Engineer: The target is a winged helix-turn-helix domain-containing protein from Microbacterium, and the binder is an antibody Fv.

Target: MPRKSPTPALSGAAATAHRAIQNEARLGILHFLLRAGTATRADIAAGTGLTVSTALVALRDLEQAGYLTTNVEGDRAGRRVEYSIDRQRVTADLFDFMGWLLG

Starting design: VH: QVQLQESGAEVMKPGASVKISCKATGYTFTRSVMEWVKQRPGHGLEWIGEIYPIFGKAYYNEKFKGKATFTADTSSNTAYMQLSSLTSEDSAVYYCARPTRDTIYWGQGTTLTVSS VL: DIELTQSPATLSVTPGDSVSLSCRASQSVGKNLHWYQQKSHESPRLLIKYATEAMSGIPSRFSGSGSGTDFTLSINSVETEDFGMYFCQQTNKLPLTFGGGTKLEIK

The predicted pose of the binder on its target:
Amino acid sequence: MPRKSPTPALSGAAATAHRAIQNEARLGILHFLLRAGTATRADIAAGTGLTVSTALVALRDLEQAGYLTTNVEGDRAGRRVEYSIDRQRVTADLFDFMGWLLG
Amino acid sequence: QVQLQESGAEVMKPGASVKISCKATGYTFTRSVMEWVKQRPGHGLEWIGEIYPIFGKAYYNEKFKGKATFTADTSSNTAYMQLSSLTSEDSAVYYCARPTRDTIYWGQGTTLTVSS
Amino acid sequence: DIELTQSPATLSVTPGDSVSLSCRASQSVGKNLHWYQQKSHESPRLLIKYATEAMSGIPSRFSGSGSGTDFTLSINSVETEDFGMYFCQQTNKLPLTFGGGTKLEIK
């Protein structure tokens, strides 16, 4: 009997979603912003119960994943930064992860 | 090709109910959301709500709670919207729409006319 | 609900003119603002997503700008096929909402 082919590696949008949901801080922020849409770091920390420093790290990670945009291009020093969730991108990537997992 | 094919135009009497269908092809129906939109002349576009076919979970604009009911049949890849207790205010074109990561696909629209 | 106010309601122009269409949100929507074109008896066509990102196949004369509450769709050198309705839509928060539209018509 020939060996069964290896499971396809987790990659692309599915891998991005999988990494995003592995961490409780990122999950909490996704859950909050999917309802609020747009909020400042302080509002997010308050709404999630995270410390401001923990929220900042998780927000950076979600932004790098492509799930958040901000109202500030370039240098953020001294600026009031608002984070907005890309609801459709988050949802589509989660569906891709489910497809990989169940397939 | 992704395609959303809606059911044909309907002429209904006040007080009746109607069920509009949206048959989806070209993608995995259970791996996407389906939205419903109303367009009435002079009132623009109104989001009615959305359904997640994988869970059968629907979310409604509060304005349309009690008027619209969404269902999905995953065996036929078809979403449905039922409109109850029809009035002349329900005369409109109704669209199904499927947003994706990169774009949005629209059905061709279903014209509903409610008249006595 | 987030209200989107489009202005002007009607723009009458000659082909070759350049125009700007305004959309204002009642609260910040970040960049979760999208522009649609709709011609008579057709489904809406997505032109610009996330305030500034033109869809593939959209002529370069269309551009979007803004974030937060004030957004603009610009059409440089309007062509005859551009006449029709233009709507903005926000996807920041449920319920999703649309502006009332701007009709672009020939002078």

How does it sit?

Analyst: All structures and outcomes here are computed predictions about the interface, not measurements. Numbering is sequential along each chain, and residues without VH or VL belong to the target.

VH lies along a helix: VH Arg31, Tyr52 and Ile54 cover the target's Phe95, Met98 and Gly99, while VH Arg101 forms a salt bridge with Asp93. VL Ser28, Asn32, Tyr50 and Asn92 hydrogen-bond to the target's Glu82, Ile85, Asp86 and Thr38, respectively. This is our first parent, the design each mutant is built on and compared with.

Engineer: VH Arg31 rests on Phe95 and Gly99, VL Lys93 grazes Arg35 and Ala36, and VL Leu94 meets Arg87. Would one anticipate lower predicted affinity from VH R31H with VL K93Y and L94Y?

Analyst: Yes, predicted binding is far weaker. No reliable pose emerges, so contacts cannot explain why.

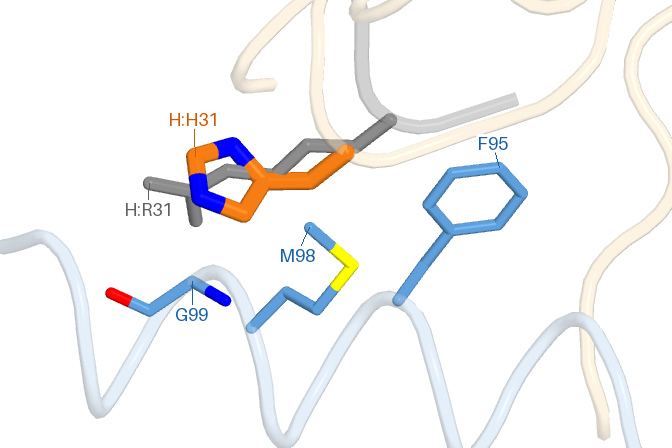
VH R31H beside Phe95, Met98 and Gly99, with the old side chain gray, the new one orange and target residues blue. The close-ups each come from a single predicted structure, whose polar contacts are dashed; the text counts only contacts that most of the models share.

Engineer: VH Ser32 brushes Phe95, and VL Gly30 brushes Thr38 and Ser84. Are VH R31Q and S32N with VL G30A likely to reinforce the interaction?

Analyst: No, it is predicted to be badly undermined. VL Ala30 reaches Thr69 and Thr70, but VH Gln31 scarcely meets Phe95 and Gly99. Lost helix coverage may outweigh the gains.

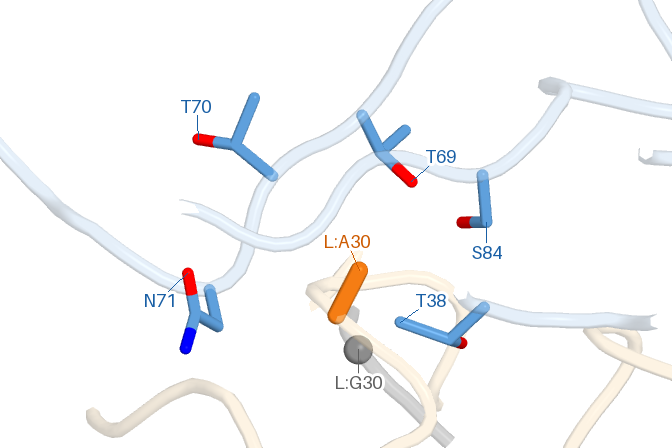
VL G30A near Thr38, Thr69, Thr70 and Ser84.

Engineer: VH Tyr52 sits against Phe95, and VL Asn32 bonds to the Ile85 backbone. Can I order VH Y52F with VL N32S without worrying about losing binding?

Analyst: Yes, predicted binding improves, and this becomes the parent. Both contacts persist. VL Ser28 trades Glu82 for Thr38, and VL Asn92 adds a hydrogen bond to the Gly37 backbone. The smaller side chains may let VL settle better, though neither replacement is isolated.

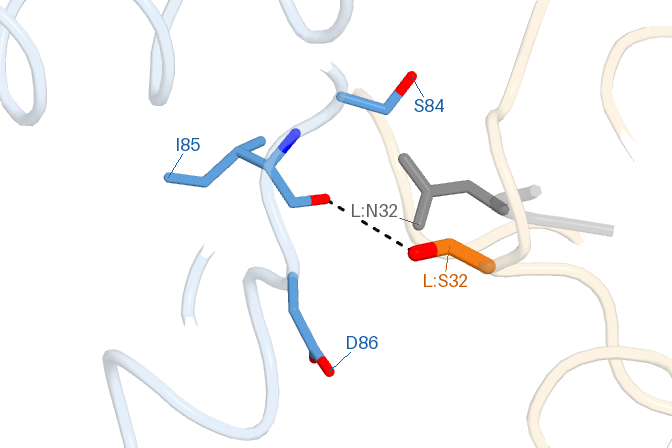
VL N32S beside Ser84, Ile85 and Asp86.

Engineer: VH Ile54 contacts Met98, while VL Gly30 skims Thr38, Thr69 and Ser84. If VH I54F with VL G30H were made, would it lose grip?

Analyst: Yes, its modelled grip loosens greatly, with no dependable placement. Histidine may crowd the space glycine leaves.

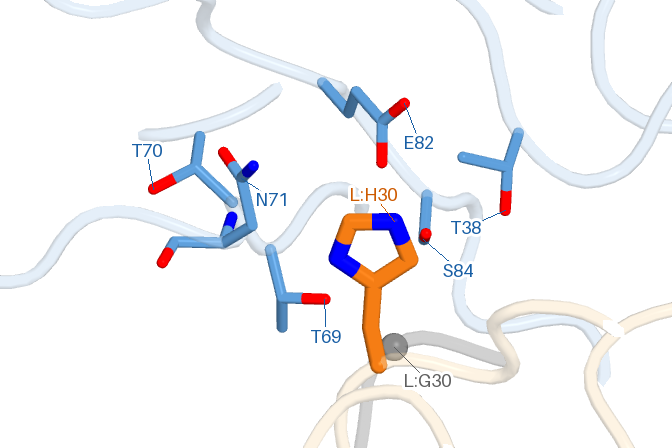
VL G30H among Thr38, Thr69 and Ser84.

Engineer: VH Pro99 now only grazes Gln88, and VL Leu94 still meets Arg87. Is a mutant with VH P99G and VL L94H expected to bind less well than the parent?

Analyst: Yes, it is expected to bind much less well, and the pose is uncertain. Glycine could slacken the loop, or Arg87 may prefer leucine's aliphatic surface.

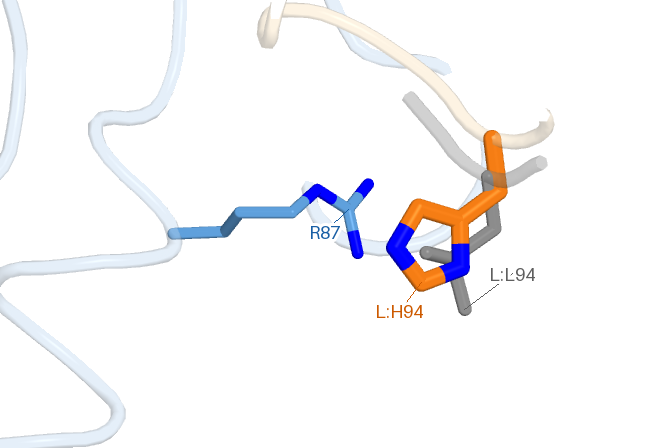
VL L94H beside Arg87.

Engineer: VL Tyr50 lies against Asp86 and hydrogen-bonds to it. Is VL Y50F, with VH S32G and I54Y by Phe95 and Met98, likely to reinforce the interaction?

Analyst: No, the prediction is that it weakens. VH Tyr54 adds Leu102, but VL Phe50 lacks the hydroxyl for Asp86, and VL Asn92 loses its Gly37 bond. Those polar losses plausibly dominate.

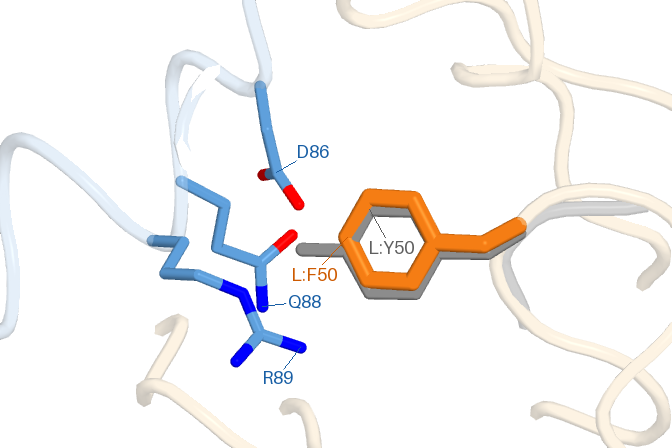
VL Y50F near Asp86, Gln88 and Arg89.

Engineer: VL Asn92 bonds to Thr38 and the backbones of Gly37 and Ile85. Can I safely order VL N92Y, with VH S32Y beside Phe95?

Analyst: No, predicted binding drops steeply, without a trustworthy pose. Tyrosine probably cannot reproduce the compact amide's bonding network.

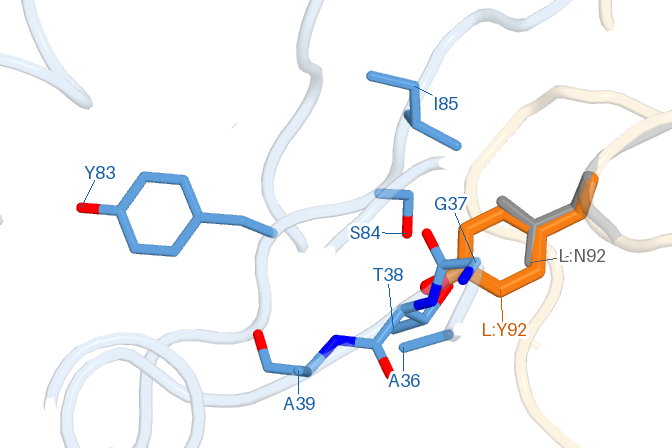
VL N92Y laid onto the parent's pose, near Gly37, Thr38 and Ile85.

Engineer: VH Arg101 pairs with Asp93 and lies against Ala92 and the like-charged Arg89. Would VH R101Y lose grip, combined with VH R31Q by Gly99 and VL G30S by Ser84?

Analyst: Yes, its expected grip is far looser. The arrangement is unresolved, but removing the salt bridge is a plausible cost.

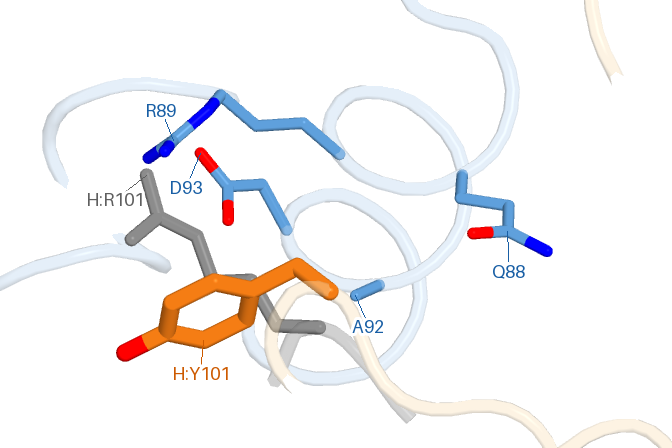
VH R101Y near Arg89, Ala92 and Asp93.

Engineer: VL Ser28 touches Thr38 and bonds to it through its own backbone. Would one anticipate lower predicted affinity from VL S28Y, with VH S32K beside Phe95?

Analyst: Yes, predicted affinity is far lower, although VH Lys32 forms a salt bridge with Asp96 and VL Tyr28 reaches Glu82. VH Ile54 leaves Met98 and VL Asn92 loses its Gly37 bond, suggesting a disturbed fit.

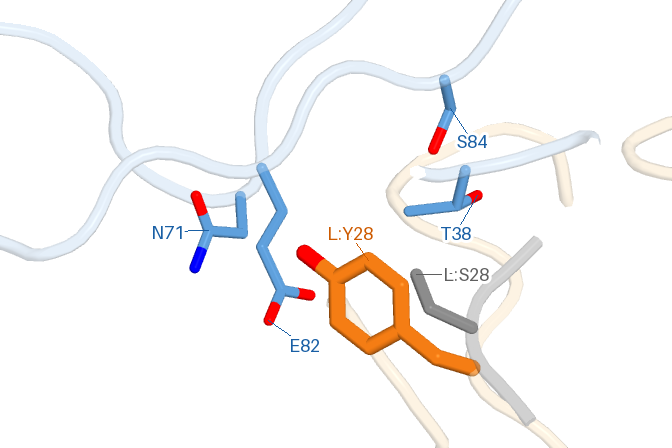
VL S28Y beside Thr38 and Glu82.

Engineer: VH Thr30 skims Phe95, VL Ser28 holds Thr38, and VL Lys93 rests on Ala36. Is VH T30V with VL S28H and K93N likely to reinforce the interaction?

Analyst: No, it is predicted to be severely undermined. VL His28 reaches Asn71 and VL Asn93 bonds to the Ala36 backbone, perhaps at the expense of VL Asn92's Gly37 bond, which disappears again.

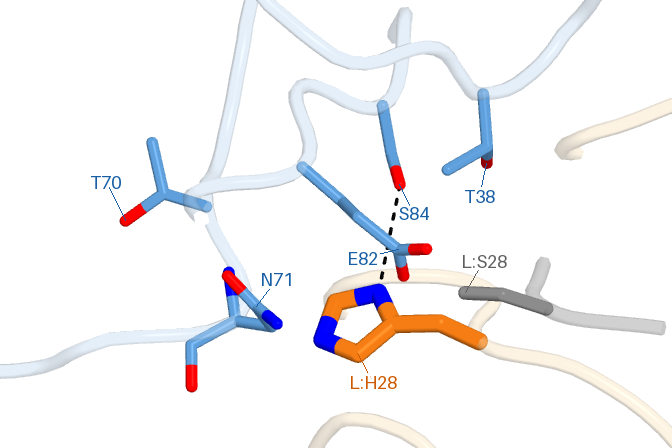
VL S28H near Thr38 and Asn71.

Engineer: Next to VL Ser28, VL Val29 lightly touches Thr38 and Ser84. Can I order VL S28L and V29S without losing binding?

Analyst: Yes, predicted binding holds about steady, so the parent stays. VL Leu28 adds Glu82 and the VH backbone bonds to Gln88. These gains may offset VL Tyr50 losing its Asp86 bond and VH Arg101 leaving Ala92.

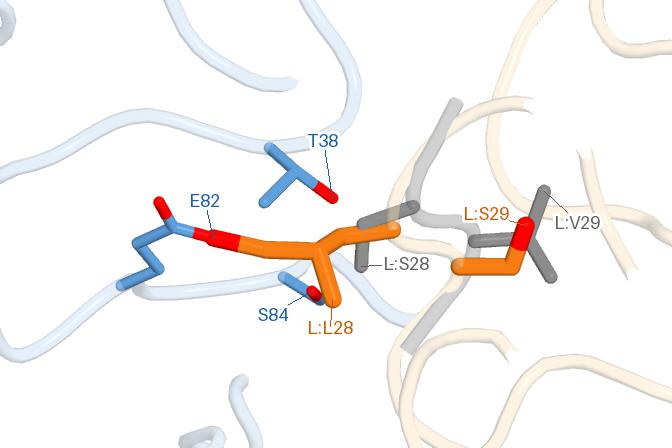
VL S28L and V29S near Thr38, Glu82 and Ser84.

Engineer: VH Ile54 meets Met98, and VL Ser32 bonds to the Ile85 backbone. If VH I54L with VL S32R were made, would it lose grip?

Analyst: Yes, its modelled grip loosens sharply, and no clear pose results. Burying arginine's charge near Arg87 could be unfavorable.

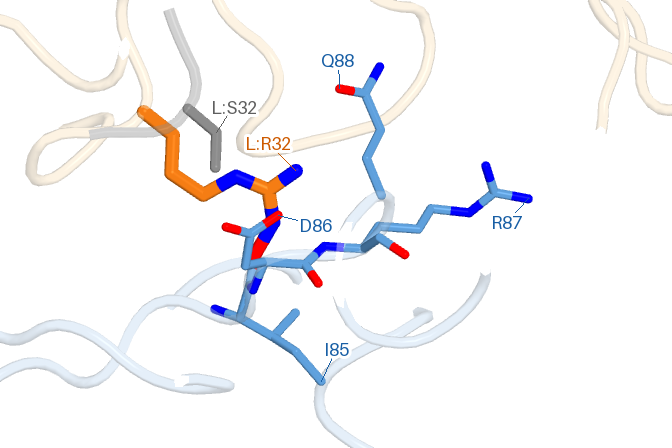
VL S32R beside Ile85, Asp86 and Arg87.

Engineer: VL Lys31 lies against Thr69, and VL Lys93 against Ala36. Is a mutant with VL K31R and K93N expected to bind less well than the parent?

Analyst: Yes, its expected binding is much weaker. VL Arg31 keeps Thr69, while VL Asn93 again bonds to Ala36 as VL Asn92 loses its Gly37 bond. The repetition casts suspicion on VL K93N without isolating it.

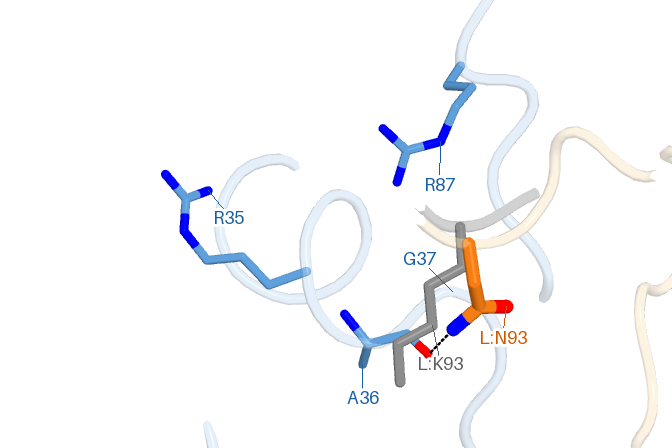
VL K93N near Arg35, Ala36 and Gly37.

Engineer: VH Ser32 borders Phe95, and VH Arg101 pairs with Asp93. Are VH S32W and R101Y likely to reinforce the interaction?

Analyst: No, a large loss is predicted. VH Trp32 meets Ala92 and VH Tyr101 hydrogen-bonds to Arg89, but these apparently cannot replace the salt bridge.

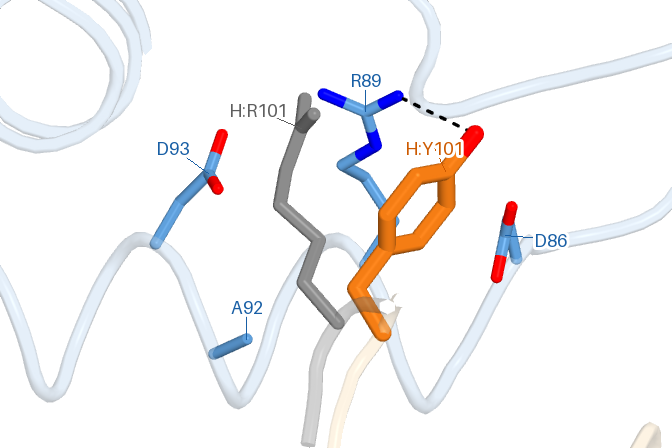
VH R101Y among Asp86, Arg89, Ala92 and Asp93.

Engineer: VH Arg31 covers Gly99, and VH Val33 grazes Phe95. Can I order VH R31M and V33Y without worry?

Analyst: No, binding is expected to drop. VH Met31 adds Met98 and VH Tyr33 lies against Thr91 and Phe95, while VL Ser28 loses its packing with Thr38. The contacts don't clearly explain the decline.

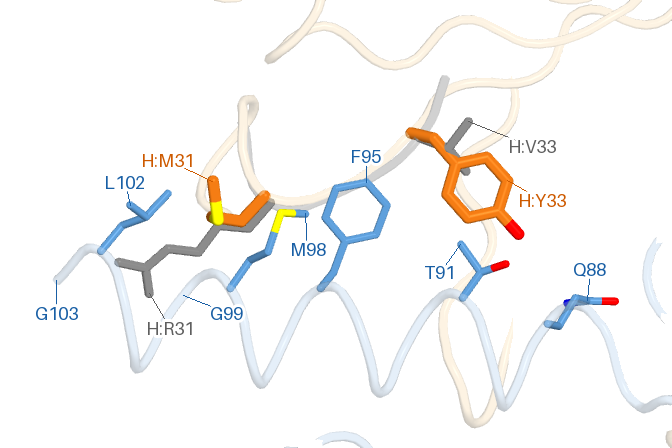
VH R31M and V33Y near Thr91, Phe95, Met98 and Gly99.

Engineer: VL Ser28 holds Thr38, VL Val29 skims Thr38 and Ser84, and VL Ser32 bonds to Ile85. Would a mutant with VL S28A, V29I and S32F lose grip?

Analyst: No, its predicted grip tightens, making it the parent. VL Phe32 exchanges the hydrogen bond for packing across Thr69, Ser84, Ile85 and Asp86. VL Ala28 keeps its backbone bond, VL Ile29 remains peripheral, and the backbones of VH Thr100 and VH Thr103 bond to Gln88. A flat, uncharged ring may suit this surface, though the replacements share the credit.

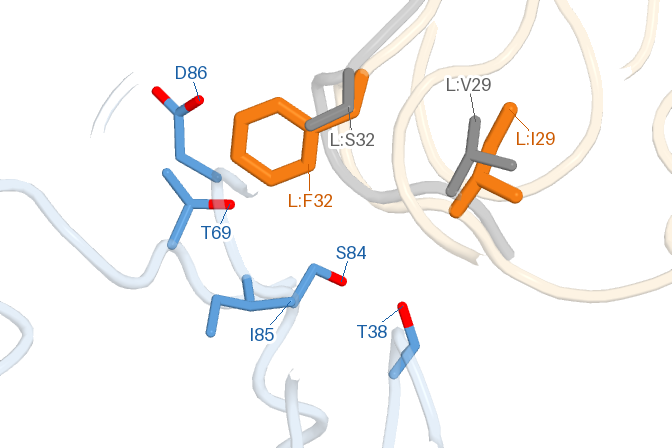
VL S32F and V29I near Thr38, Thr69, Ser84, Ile85 and Asp86.

Engineer: VH Ile104 just reaches Gln88, and VL Lys93 still rests on Ala36. Would one anticipate lower predicted affinity from VH I104Y with VL K93Y?

Analyst: Yes, predicted binding is weaker. VH Tyr104 presses against Gln88 and VL Tyr93 spreads over Ala36, Gly37 and Thr38, so the contacts leave the loss unexplained.

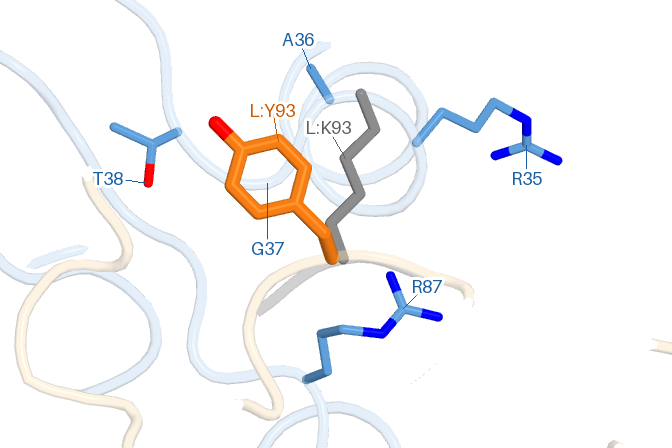
VL K93Y beside Ala36, Gly37 and Thr38.

Engineer: Which design comes out best?

Analyst: The one carrying VH Y52F and VL S28A, V29I and N32F, the last reached by way of serine. Its modelled interface is confident, and its predicted binding is far better than the starting design's.

Final design: VH: QVQLQESGAEVMKPGASVKISCKATGYTFTRSVMEWVKQRPGHGLEWIGEIFPIFGKAYYNEKFKGKATFTADTSSNTAYMQLSSLTSEDSAVYYCARPTRDTIYWGQGTTLTVSS VL: DIELTQSPATLSVTPGDSVSLSCRASQAIGKFLHWYQQKSHESPRLLIKYATEAMSGIPSRFSGSGSGTDFTLSINSVETEDFGMYFCQQTNKLPLTFGGGTKLEIK

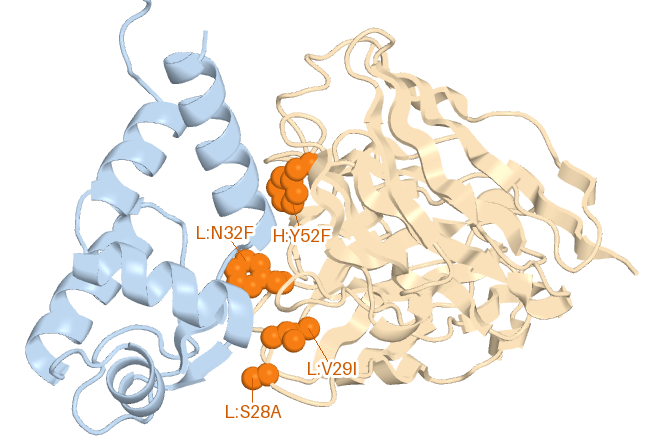
The final complex, with the target pale blue, the binder pale orange and side chains that differ from the start as orange spheres.

Engineer: What does this target want from a binder?

Analyst: Along the helix, the predictions favor hydrophobic cover, with VH Phe52 on Phe95 and VH Ile54 and VH Phe55 on Met98. Arginines flank it, VH Arg31 at Gly99 and VH Arg101 paired with Asp93, while the VH backbone holds Gln88.

They also favor an uncharged ring at VL position 32, the VL Tyr50 hydroxyl for Asp86, aliphatic VL Leu94 against Arg87, and the small VL Asn92 amide linking Gly37, Thr38 and Ile85. VL position 28 bonds through its backbone and accepts some variety.

They disfavor mutants that give up the Asp93 salt bridge, enlarge VL Gly30, or replace VH Arg31, VH Ser32 or VL positions 92 to 94, although all these replacements come with others. Extra contacts often fail to improve predicted binding, especially when existing ones are lost.